# A nanobody against a Photobacterium isomerase

The binder covered a mostly helical surface of 5-carboxymethyl-2-hydroxymuconate isomerase from Photobacterium. One stretch of this surface carried acidic side chains, and another mixed nonpolar residues with arginine, glutamine and histidine. The binder was a 119-residue nanobody, numbered sequentially along its chain rather than by an antibody scheme. Every structure and binding outcome here was computed, and none was measured.

Target sequence: MPHLKLEFADPVAERVNVAALLEDLHQSLLTCGVFEPASVKSRAYPCHQWQVGEGGDAHNFIHLELALLSGRDNDCKRGLAERLMPLLEQHAASIDSLTIEIRDMESETYLKSKR

Starting nanobody: QVKLQESGGGLVQPGGSLRLSCASSVPVSSLVAMGWYRQAPGKQRELVAGIFKKNRTNYADSVKGRFTISRDDAKNTVFLQMNSLTTEDTAVYYCNALDDYPGKIDKYWGQGTQVTVSS

Predicted complex (target, then binder):
Amino acid sequence: MPHLKLEFADPVAERVNVAALLEDLHQSLLTCGVFEPASVKSRAYPCHQWQVGEGGDAHNFIHLELALLSGRDNDCKRGLAERLMPLLEQHAASIDSLTIEIRDMESETYLKSKR
Amino acid sequence: QVKLQESGGGLVQPGGSLRLSCASSVPVSSLVAMGWYRQAPGKQRELVAGIFKKNRTNYADSVKGRFTISRDDAKNTVFLQMNSLTTEDTAVYYCNALDDYPGKIDKYWGQGTQVTVSS
């Protein structure tokens, strides 16, 4: 049940087609063979206030979080990050900070409507 | 294994135009991304233009409005139309591609083609 979240400093959208980036990342997850395609959900959030290291708000960032149900080992999770990073870099080479984190969701508290 | 071959580089005067081509050994429609990078002497390799699914594109600020990336799926080729060239555009231009397989994404590079803008 993967949830992909992009967080980005507001000015990023002037240099990066965030909709295209999100679509390509989403498609990579649909075809990677790790998830049921129908379970993949992706979204992007602009950040109206941001600070990046010593550059403050003169620098920009994109942070990708992929949340998935627990049970995969770190090699699998690192492999997912390594899969997504080239797409992020190709789309957003001009952005000062690009980061990815793969996070576990607690399976005992995760519910999905069965309708 | 994807093989990429660039062509179309050369010497051109400022204000001139060149069209670079990148031939792919596999269908370009099967690749998740292709692009052009350049590297001037003593500089880092930098993105010039990218082309993605649904012919979505991006450009470095320094070339936006002057350069156009496109592709021809029937010819398995990606192009870079370069107009209004300046001496700052002098570099080796490299085609790249991303191929997305179950298990990983592979990155591929061509050997490069020299573009020299000189009066």

Each candidate carried substitutions in the nanobody and was compared with the reference, the best design up to that point.

## CDR2 and the acidic helix

The first candidate was K54T+N96Q. In the starting design, Lys54 of CDR2 formed a salt bridge with target Glu23, and Asn96 of CDR3 hydrogen-bonded to target Gln90. The models suggested that this variant may well bind far less tightly than the reference. No reliable pose emerged. Losing the charge or lengthening the amide could each have contributed.

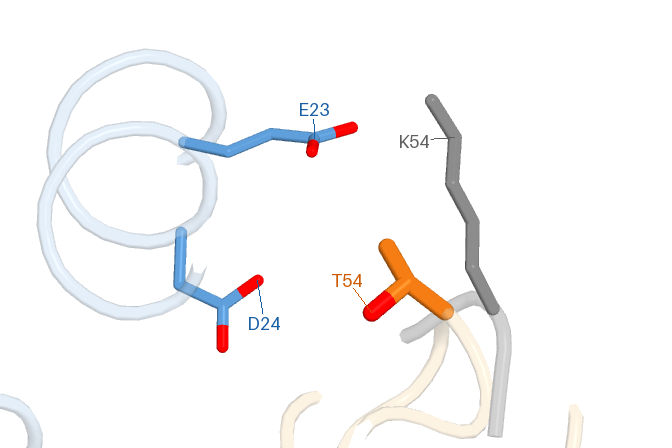
K54T laid onto the earlier pose, with the old side chain gray, the new one orange, and target Glu23 and Asp24 blue. Throughout, dashed lines are the polar contacts of just the one model drawn; only those that persist from model to model count as bonds in the text.

K53R changed a CDR2 lysine that only grazed target Asp24. Against the reference, it won on predicted affinity. Arg53 formed a salt bridge with Asp24 and packed against both it and target Gln27, while framework Tyr37 gained packing on target Gln90. Arginine's longer reach and broad charged tip probably suited the aspartate better. This candidate became the reference.

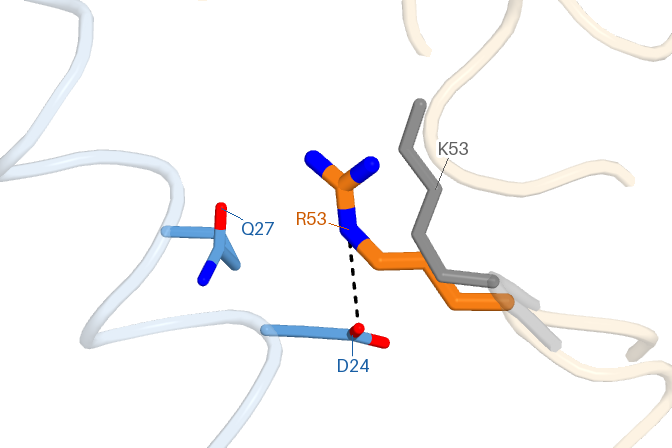
K53R with target Asp24 and Gln27.

K54N replaced the lysine paired with target Glu23. The binder was now predicted to bind much less readily, and it could not be placed with confidence. Asparagine, like threonine, is short and neutral, so it probably could not replace the salt bridge.

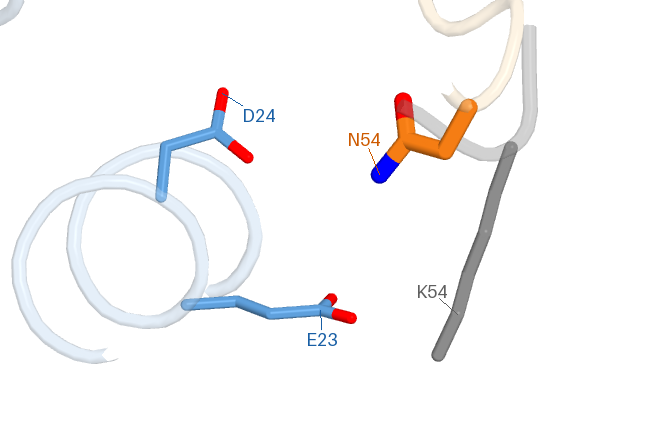
K54N with target Glu23 and Asp24.

R53P+R56A exchanged two CDR2 arginines. Arg53 had engaged target Asp24 and Gln27, while Arg56 lay against target Ala20 and formed a salt bridge with Glu23. By prediction, this variant may well bind far more weakly than the reference. Its pose was uncertain. Two charges facing the acidic helix were gone, and proline may also have distorted the loop.

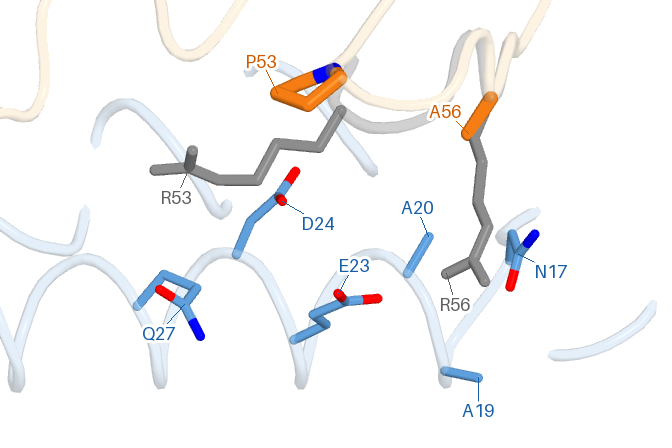
R53P+R56A laid onto the earlier pose, with target Ala20, Glu23, Asp24 and Gln27 among the residues drawn.

R53K+R56P altered the same arginines, the partners of target Asp24 and Glu23. It lost heavily to the reference on predicted affinity and gave no dependable pose. Returning to lysine undid the earlier gain, while proline removed a charge and constrained the backbone, so both may have mattered.

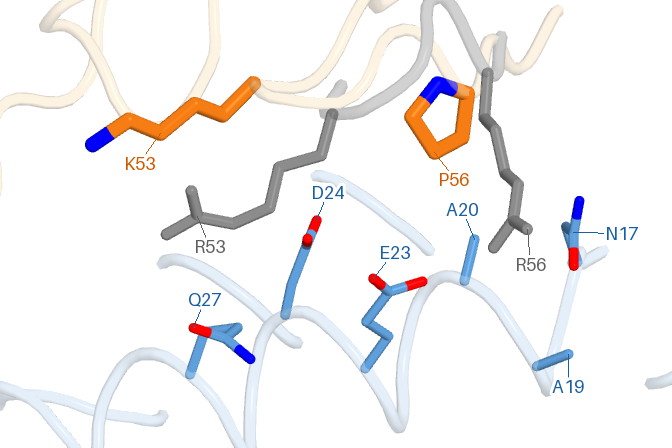
R53K+R56P with nearby target residues including Ala20, Glu23, Asp24 and Gln27.

## The loops around target Arg83 and Leu87

N55D+Y101S combined a CDR2 position that had no steady target contact with a CDR3 tyrosine whose backbone hydrogen-bonded to target Arg83. The binder was now expected to bind more readily. Ser101 kept the backbone bond, which evidently needed no aromatic ring, and Asp55 made no lasting contact. The contacts did not explain the gain, and neither substitution could be credited alone. Both were carried forward with K53R as the new reference.

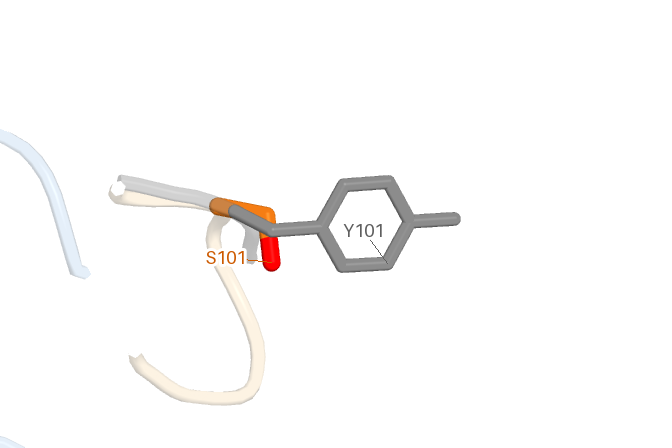
Y101S, with no target residue near enough to be drawn.

V32Y changed a CDR1 valine that lightly touched target Asp24 and Leu87. Taken alone, it was predicted to bind far less tightly than the reference. No convincing pose was found, perhaps because tyrosine was too large for the space between the two target helices.

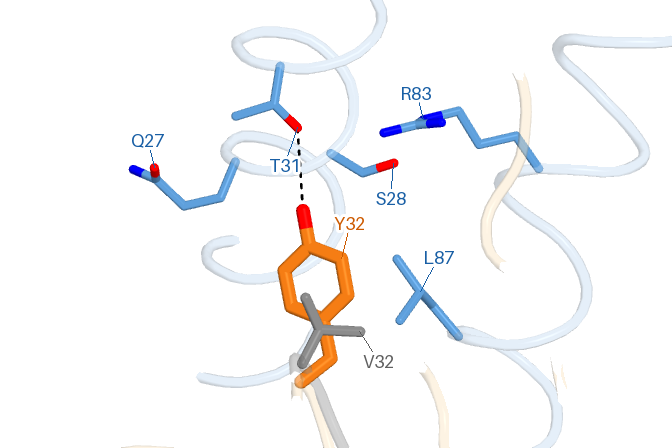
V32Y with target Gln27, Ser28, Thr31, Arg83 and Leu87.

R56E+I105V replaced the arginine contacting target Ala20 and Glu23, and a CDR3 isoleucine resting on target Arg83, Pro86 and Leu87. Against the reference, it lost on computed affinity. Glu56 still touched Ala20 and hydrogen-bonded to target Asn17, but the salt bridge was gone. The shorter Val105 no longer reached Leu87. Binder Val32 and Ala33 gained packing, while Met34, Tyr37 and Asn58 lost hydrogen bonds to target Gln90. Either substitution could have shifted the fit.

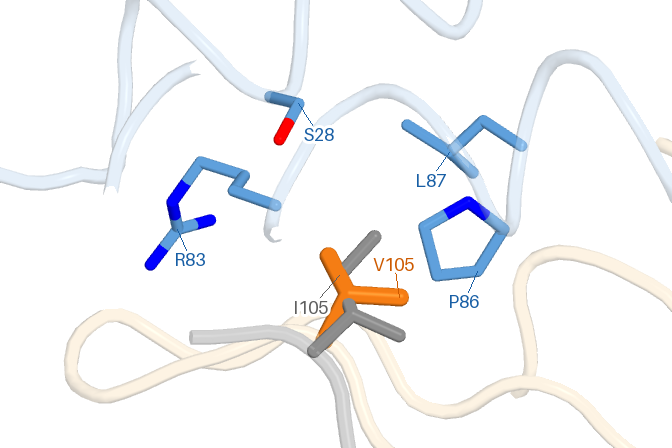
I105V with target Ser28, Arg83, Pro86 and Leu87.

## The surface from target Arg83 to His91

N58S shortened a CDR2 asparagine that hydrogen-bonded to the backbone of target Gln90 and His91. The binder was now modelled as binding less readily. Ser58 only brushed those residues, and the backbone bond from binder Met34 to Gln90 disappeared. Serine probably lacked the reach of the amide.

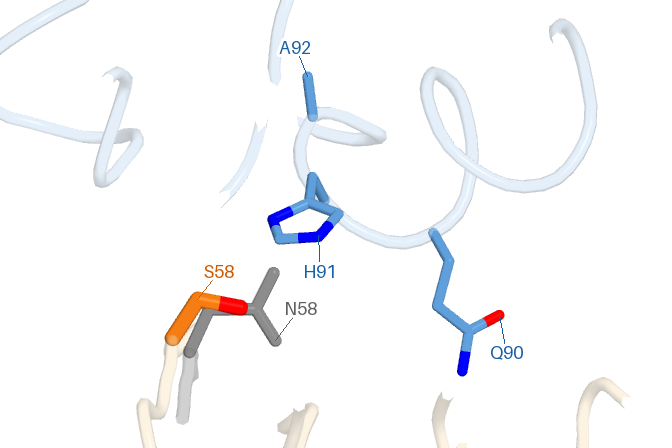
N58S with target Gln90, His91 and Ala92.

L98W changed the CDR3 leucine nestled against target Pro86, Leu87 and Gln90. On its own, the prediction indicated, it may well bind far less tightly than the reference. The pose was unresolved. Tryptophan kept the nonpolar character, so its bulk and rigid shape were the likelier problem.

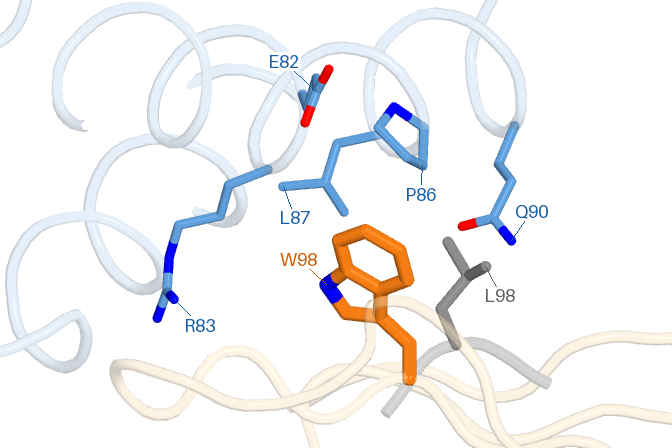
L98W with target Glu82, Arg83, Pro86, Leu87 and Gln90.

F52T replaced a CDR2 phenylalanine that lay against target Gln90 and His91. It lost to the reference on predicted affinity by a wide margin, without a trustworthy pose. A small polar side chain probably could not supply the ring's broad packing surface.

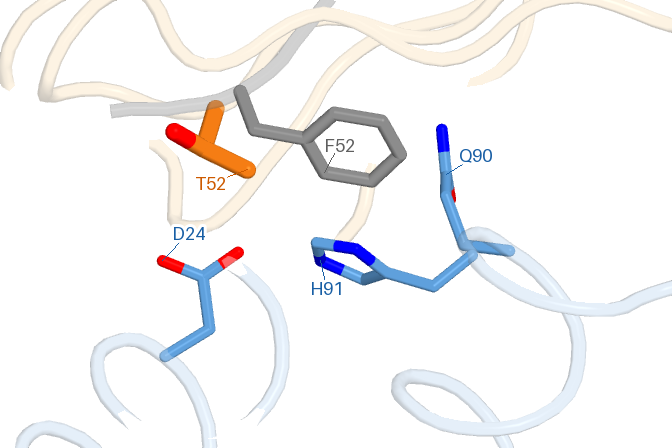
F52T with target Asp24, Gln90 and His91.

P102S changed a CDR3 proline whose backbone hydrogen-bonded to target Arg83. The binder was now expected to bind less readily. Ser102 had no steady contact with the target. Proline's rigidity may have held the backbone in position for that bond.

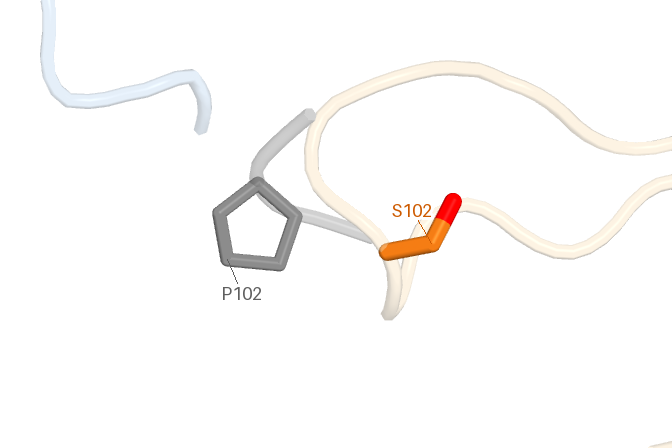
P102S with the old binder laid onto the new pose and no target residue close enough to draw.

F52N+G103L exchanged the ring on target Gln90 and His91, and a CDR3 glycine that just reached target Arg83. In the models, this variant looked likely to bind far less tightly than the reference. It had no reliable placement. Losing the ring could have been enough, as with F52T, though leucine may also have strained the CDR3 loop.

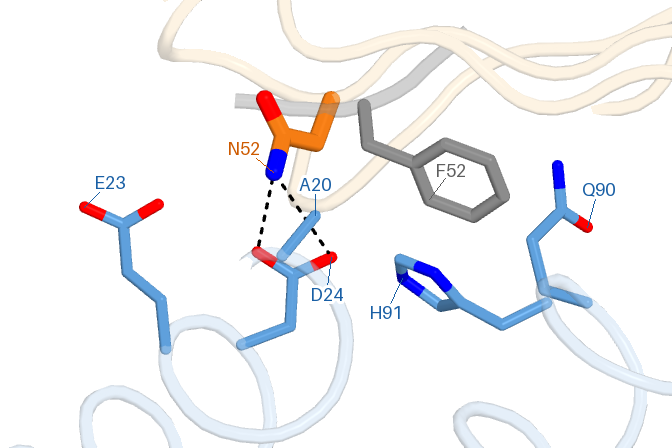
F52N with target Ala20, Glu23, Asp24, Gln90 and His91.

K107Y replaced a CDR3 lysine that packed against target Pro86. Against the reference, it lost badly on predicted affinity, and its pose remained uncertain. A rigid ring may have fitted less easily than the flexible lysine chain, but that contact alone did not explain so large a drop.

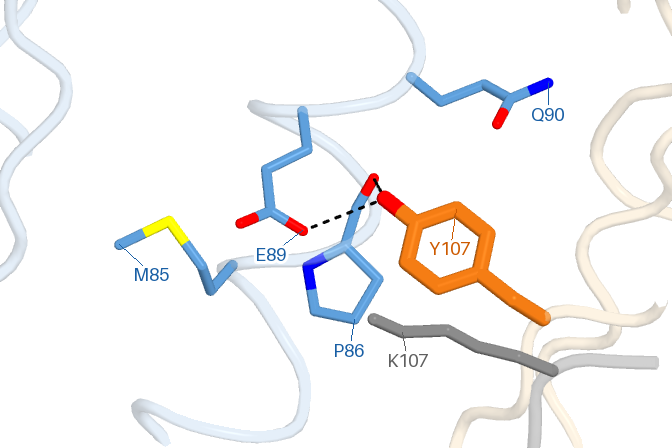
K107Y with target Met85, Pro86, Glu89 and Gln90.

F52E+N58V changed two residues facing target Gln90 and His91, one by packing and the other by hydrogen bonding. The binder was now predicted to bind much less readily. No credible pose resulted. Glutamate lacked the aromatic face and valine had no hydrogen-bonding side chain, consistent with the earlier losses at both positions.

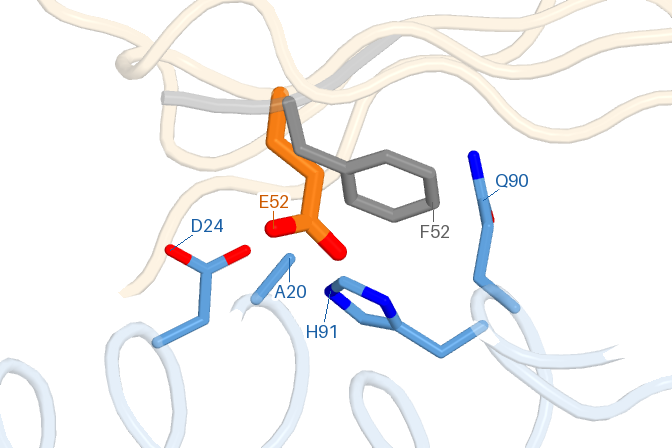
F52E laid onto the earlier pose, with target Ala20, Asp24, Gln90 and His91.

## The CDR2 charges and CDR1

R53Q+K54Y replaced the residues forming salt bridges with target Asp24 and Glu23, respectively. By computation, this variant may well bind far less tightly than the reference. Gln53 only skimmed Asp24 and Gln27, and Tyr54 hardly met Glu23, although binder Ala33 gained packing on target Gln90. Long neutral side chains apparently could not stand in for the two charges.

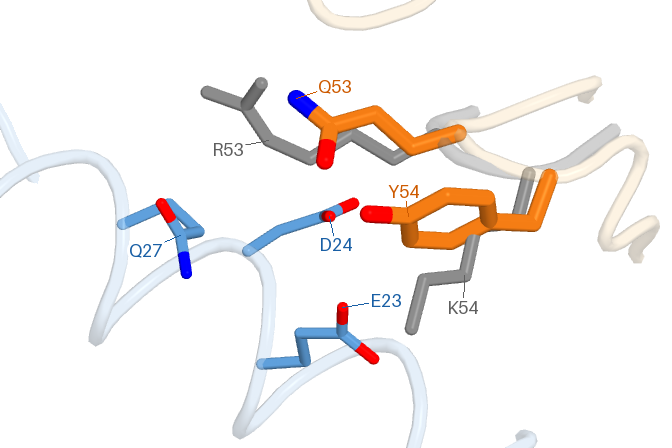
R53Q+K54Y with target Glu23, Asp24 and Gln27.

G35T added a side chain to a CDR1 glycine in faint contact with target Gln90. It lost to the reference on modelled affinity. Thr35 packed against Gln90, but binder Met34 lost its backbone bond to that residue and Leu98 lost contact with target Leu87. The extra bulk probably displaced more useful interactions.

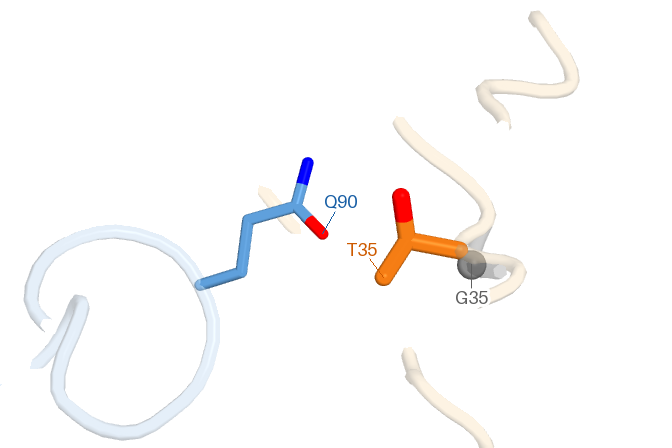
G35T with target Gln90.

R56P, this time alone, replaced the arginine contacting target Ala20 and Glu23. The binder was now predicted to bind far less readily. Pro56 packed on target Asn17 and Ala20, and binder Ala33 on target Gln90. However, the salt bridge, the Met34 backbone bond and Arg53's packing on target Asp24 and Gln27 were lost. Since the candidate with Glu56 had suffered less, proline probably disturbed the loop as well as removing a charge.

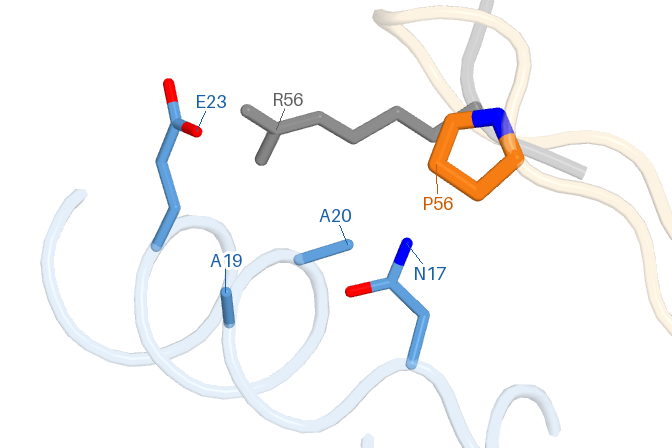
R56P with target Asn17, Ala19, Ala20 and Glu23.

R53Y+R56G exchanged the arginines paired with target Asp24 and Glu23. The prediction was that this variant may well bind far more weakly than the reference. No firm pose emerged. Losing two salt bridges was a plausible cause, and glycine may also have loosened CDR2.

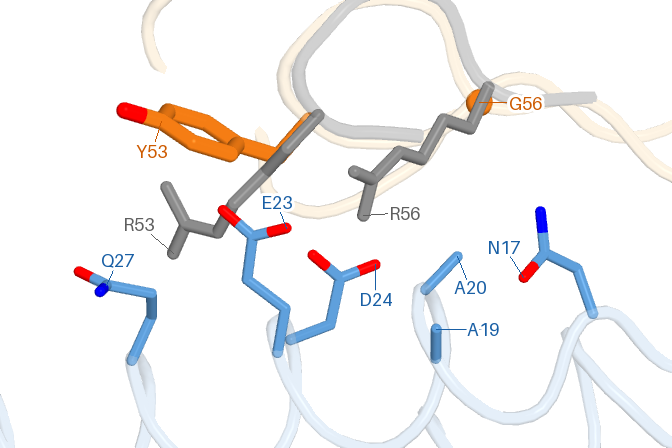
R53Y+R56G laid onto the earlier pose, with target residues including Ala20, Glu23, Asp24 and Gln27.

## The whole interface

The best design was K53R+N55D+Y101S. It was predicted to bind far better than the starting nanobody, and its interface was modelled with moderate confidence.

Final nanobody: QVKLQESGGGLVQPGGSLRLSCASSVPVSSLVAMGWYRQAPGKQRELVAGIFRKDRTNYADSVKGRFTISRDDAKNTVFLQMNSLTTEDTAVYYCNALDDSPGKIDKYWGQGTQVTVSS

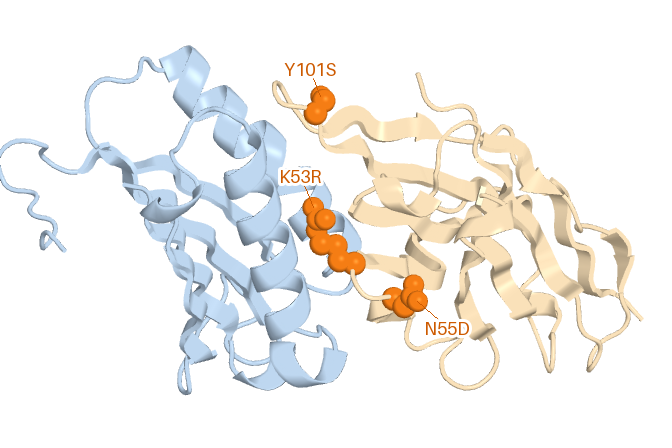
The final complex, with the target pale blue, the binder pale orange and the changed side chains as orange spheres.

Opposite target Glu23 and Asp24, the predictions favored long, positive side chains: binder Arg53, Lys54 and Arg56. Around target Gln90 and His91, they favored the ring of Phe52 and the amide of Asn58, with further hydrogen bonds to Gln90 from Tyr37, Asn96 and the Met34 backbone.

Over target Pro86 and Leu87, the favored designs kept medium-sized aliphatic side chains, binder Leu98 and Ile105, with Lys107 alongside. Target Arg83 paired with binder Asp100, which was never varied, and bonded to the backbone at 101 and 102, where serine served at the first and proline was preferred at the second.

The predictions disfavored removing CDR2's positive charges, placing proline at binder position 56, and putting smaller polar residues at 52 or 58. They also argued against added bulk at 32, 35, 98 and 107, even where it made a new contact.